Student: A tryptophan sits in a loop at the binding site of our target, a NadR/Ttd14 AAA domain-containing protein from a Flavobacteriales bacterium. We start with a 73-residue minibinder.

Target: MQRVVITGGPSSGKTSIIDTLEKDGYAVFQEVARKVIQKQLKLGTNKVPWDDVSAFSKLVLKDQITQWNSIENTVAFYDRGIPDIIGYLNHGNKQLFSALKEASSRLRYDFVFILPPWRTIYTTDQERREDFKSAELIFEEIKMAYKKLNYSPITVPIGSVQERTRFIIDWLNG

Starting binder: EKKKKKDDDDDDDDDDDDDEVKSARKFLSYFFLFYPEPTEAVSKFLRKARSIISSGSNNREDLKKLMKDFMLQ

Tutor: Every structure and binding effect we discuss is a computed prediction, not a measurement. Each variant is built on, and compared with, the best design so far, the incumbent.

Student: What about F27M with K68R? The binder's F27 rests against that tryptophan, target W50, while K68 grazes target L41.

Tutor: Computed binding goes up, making this the incumbent. M27 still meets W50, and R68 hydrogen-bonds to the L41 backbone. Arginine's reach may help, but either edit could be responsible.

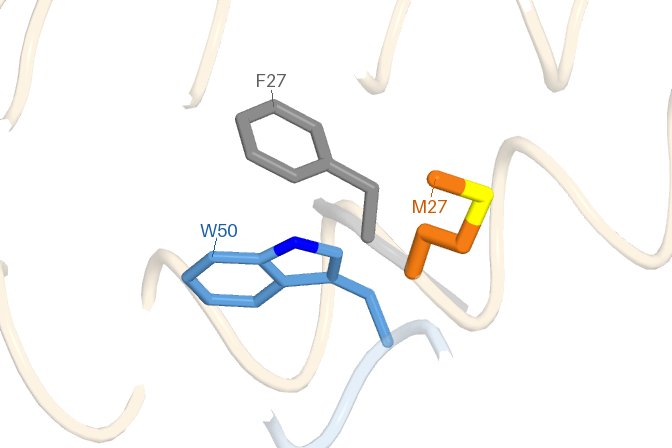
F27M beside target W50, with the old side chain gray, the new one orange and target residues blue. Throughout, dashed lines are the polar contacts of just the one model drawn; a bond that most other predictions lack is treated as absent in the text.

Student: And F32Y with L46H? F32 touches target D131; L46 has no lasting contact.

Tutor: Computed binding hardly moves, so neither is kept. Y32 adds target F132 and H46 meets target R128 and D131, while binder R50 trades its D131 salt bridge for one with D125. The changes may offset each other.

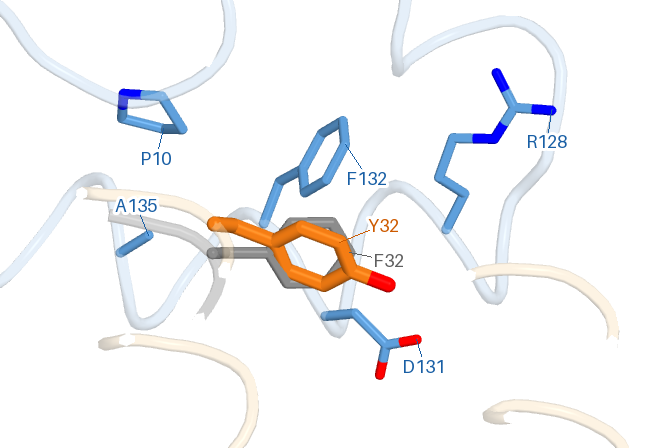
F32Y with target R128, D131 and F132.

Student: Y30Q with R50P? Y30 nestles among target P49, W50, V53, Y88, H91 and I138, hydrogen-bonding to the Y88 and G92 backbones. R50 pairs with target E127 and D131.

Tutor: The modelled interface deteriorates sharply, and the binder shifts. Q30 retains only P49 and W50, while P50 loses both salt bridges and may disturb its helix. Either could explain it.

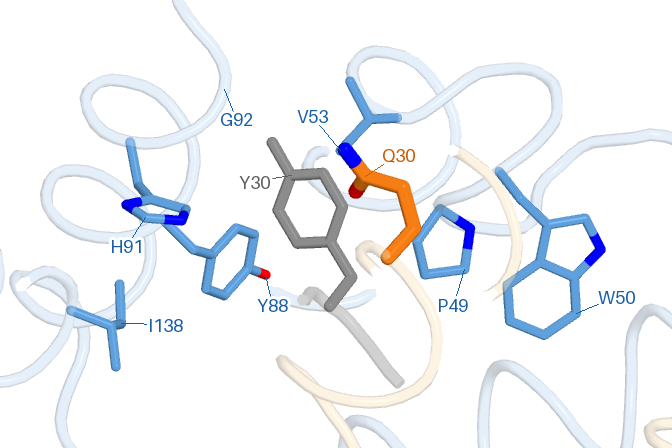
Y30Q amid target P49, W50, Y88 and H91.

Student: What if that tyrosine changes through Y30L, alongside N59D, at a position without steady contact?

Tutor: This variant underperforms in silico. L30 touches target P49, H91 and I138 but forms neither hydrogen bond, and D59 finds no partner. I infer that the pocket suits tyrosine's broad ring and hydroxyl.

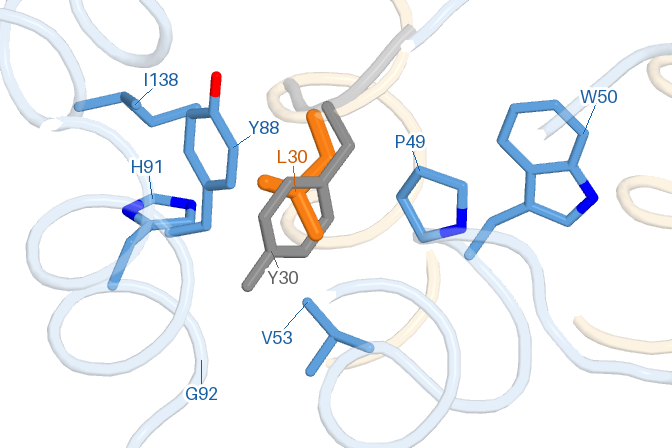
Y30L with target P49, H91 and I138.

Student: F31I with E37P? F31 brushes target W50, and in the incumbent E37 holds nothing steadily.

Tutor: The pair is predicted to impair binding. I31 loses its contact, and P37 just skims target S11. Binder Y30 loses W50 and binder P36 loses target P10, so a stiffer loop may unsettle its neighbours.

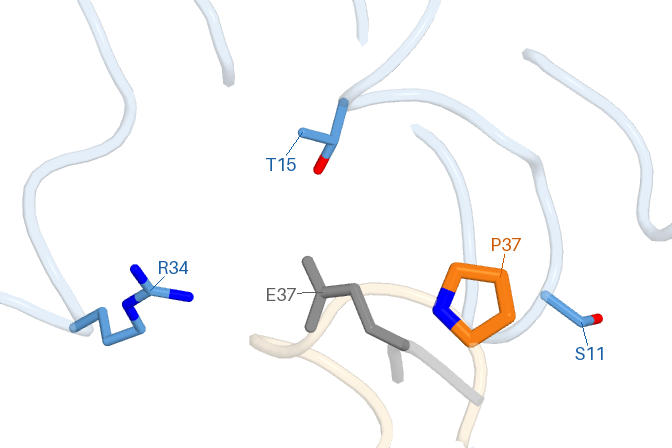
E37P with target S11, T15 and R34.

Student: Suppose E37 changes through E37K, together with K64E? K64 forms a salt bridge with target D51.

Tutor: By the model, that is less likely to bind. K37 has no steady partner, and E64 puts a negative charge beside D51. Repulsion replacing attraction is a plausible cause.

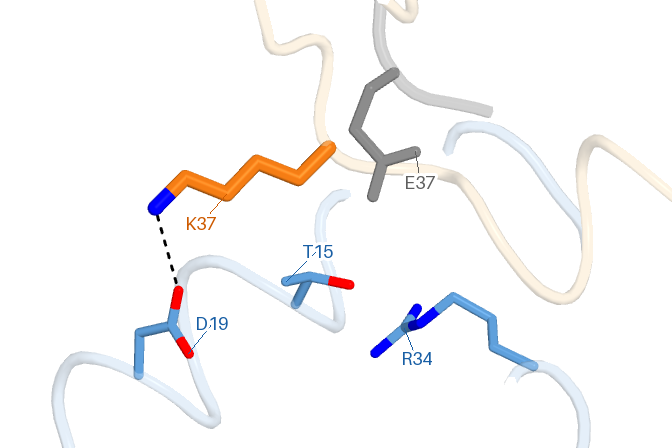
E37K with target T15, D19 and R34.

Student: K26E with F32P? K26 touches target H91 and hydrogen-bonds to its backbone; F32 lies against target D131.

Tutor: In silico it performs about as well as the incumbent, which stays. E26 merely grazes target G92, and P32 meets target P10. Fresh contacts from binder E37, P38 and M71 may compensate for the lost bond.

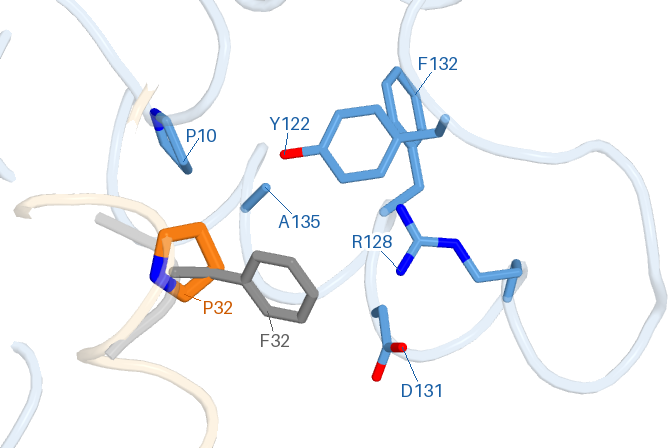
F32P with target P10 and D131.

Student: L33V with R50K? L33 sits against target G9, R80, Y88 and I138, and R50 bridges target E127 and D131.

Tutor: Computed binding is essentially unchanged, and the edits are dropped. V33 keeps Y88 and I138, with a backbone hydrogen bond to R80. K50 preserves both salt bridges, suggesting either positive side chain serves.

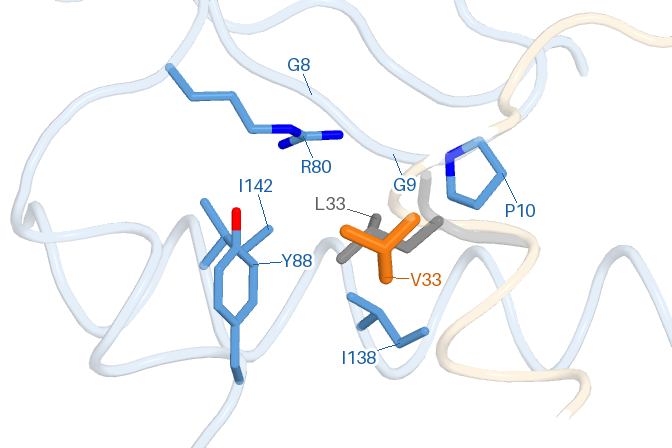
L33V with target R80, Y88 and I138.

Student: M27L with L28A? M27 touches target W50; L28 has no regular partner.

Tutor: Computed binding goes down. L27 still meets W50 and A28 reaches target D131, but binder K64 loses its salt bridge to target D51. That may matter, though the local contacts offer no clear explanation.

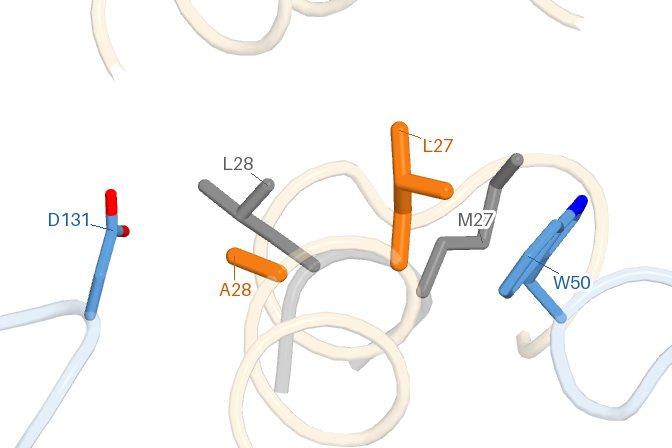
M27L and L28A with target W50 and D131.

Student: How about L33M with R47K? L33 has the neighbours we just listed, and R47 makes no steady contact.

Tutor: The modelled interface improves, and both edits carry forward. M33 touches target Y88, I138 and now H91, and its backbone hydrogen-bonds to R80. Binder P36 gains a backbone bond to target S11. K47 stays unengaged, so flexible methionine fitting the pocket is the likelier, unproven, explanation.

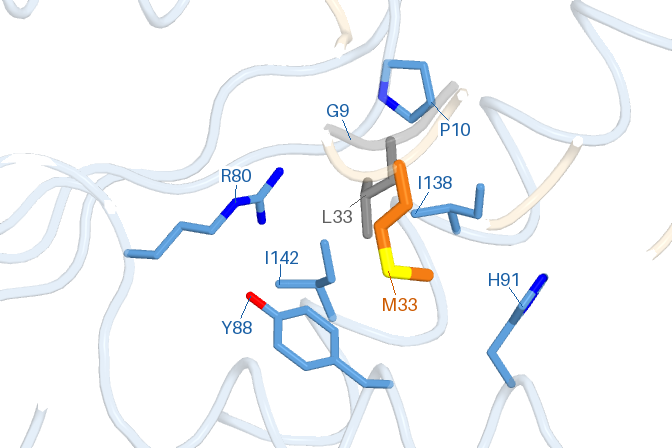
L33M with target R80, Y88, H91 and I138.

Student: F34H with R50Y? F34 lies among target A33, I37, P49, F56 and Y88, while R50 still pairs with target E127 and D131.

Tutor: It underperforms the incumbent in silico. H34 keeps most neighbours and gains a backbone bond to target R34, but loses P49. Y50 hydrogen-bonds to D131 without either salt bridge. A polar ring in a greasy pocket and the missing charge could both cost something.

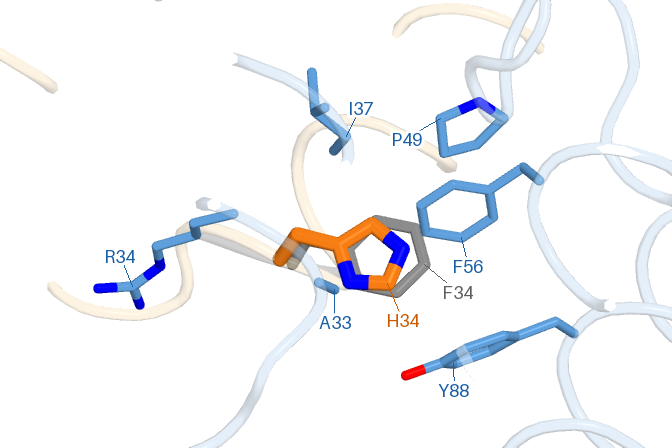
F34H with target A33, I37, F56 and Y88.

Student: F31L with F32I? F31 now lacks a steady contact, and F32 touches target P10, D131, S134 and A135.

Tutor: This one is more likely to bind, by the model, and becomes the incumbent. L31 brushes target W50, and I32 keeps only P10. However, binder P36 adds backbone hydrogen bonds with target S12 and G13. Smaller side chains perhaps let the binder's loop settle closer.

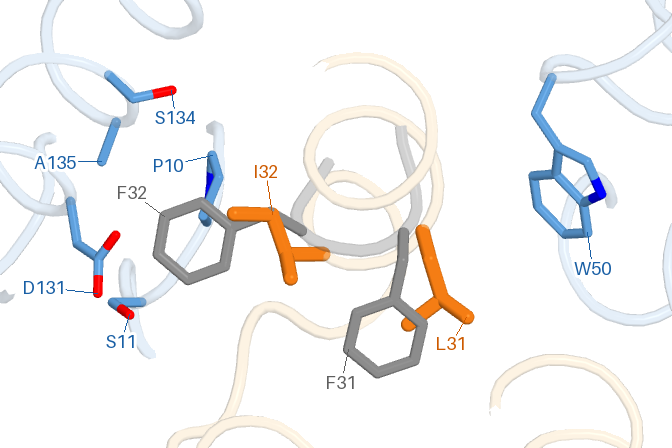
F32I and F31L with target P10, W50 and D131.

Student: Y35F with M67F? Y35 leans on target R34, and M67 on target W50.

Tutor: Here the modelled interface deteriorates. Both phenylalanines keep those partners, yet binder M33 loses target R80, Y88 and H91. The missing hydroxyl or the added bulk might alter the seating; the contacts cannot say which.

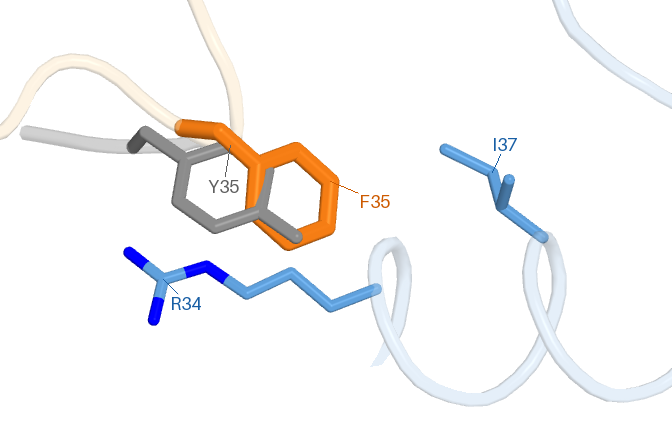
Y35F with target R34 and I37.

Student: K22R with L72F? K22 has no lasting contact, and L72 meets target Q38, L41 and K42.

Tutor: Computed binding goes down steeply. R22 stays unengaged and F72 loses Q38. Further away, backbone bonds from binder M33 to target R80, and from binder P36 to target S11 and S12, disappear. The larger ring may tilt the binder, though that is uncertain.

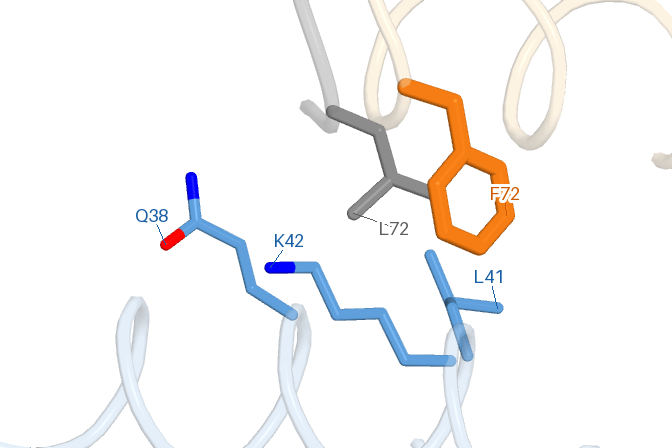
L72F with target Q38, L41 and K42.

Student: F34K with E37Y? F34 contacts target A33, I37, F56 and Y88, with a backbone bond to R34. E37 now touches target G13 and hydrogen-bonds with T15 and S16.

Tutor: These edits are predicted to impair binding severely. The model cannot place the binder reliably, so there are no new contacts to describe. Burying lysine among hydrophobic residues and removing glutamate's hydrogen bonds are both plausible causes.

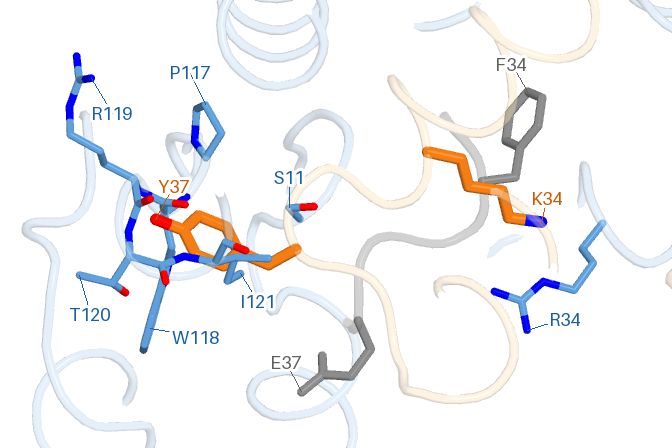
E37Y and F34K, overlaid on the earlier design's pose, with target S11, R34 and I121.

Student: Where does that leave us?

Tutor: The overall best carries F27M, F31L, F32I, L33M, R47K and K68R. It far outperforms the start in silico, with a confidently predicted interface.

Final binder: EKKKKKDDDDDDDDDDDDDEVKSARKMLSYLIMFYPEPTEAVSKFLKKARSIISSGSNNREDLKKLMRDFMLQ

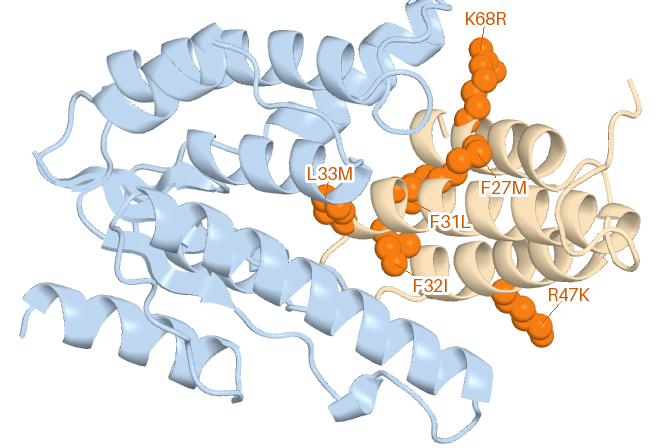
The final complex, with the target pale blue, the binder pale orange and side chains differing from the start as orange spheres.

Student: So what does this target want from a binder?

Tutor: Edits came in pairs, so individual preferences are inferences. The predictions favor a hydrophobic core of binder Y30, M33 and F34 around target Y88, with the tyrosine also supplying hydrogen bonds. They favor M27 and M67 against target W50, aliphatic L31 and I32, and leucine at 72.

Around that core, they favor binder P36 and E37 hydrogen-bonding to the target's S11 to S16 stretch, and positive charges at binder 50 and 64, facing target D131 and D51. They disfavor replacing Y30, putting polar or charged residues at 34, removing or reversing those positive charges and, more tentatively, adding rings at 67 or 72.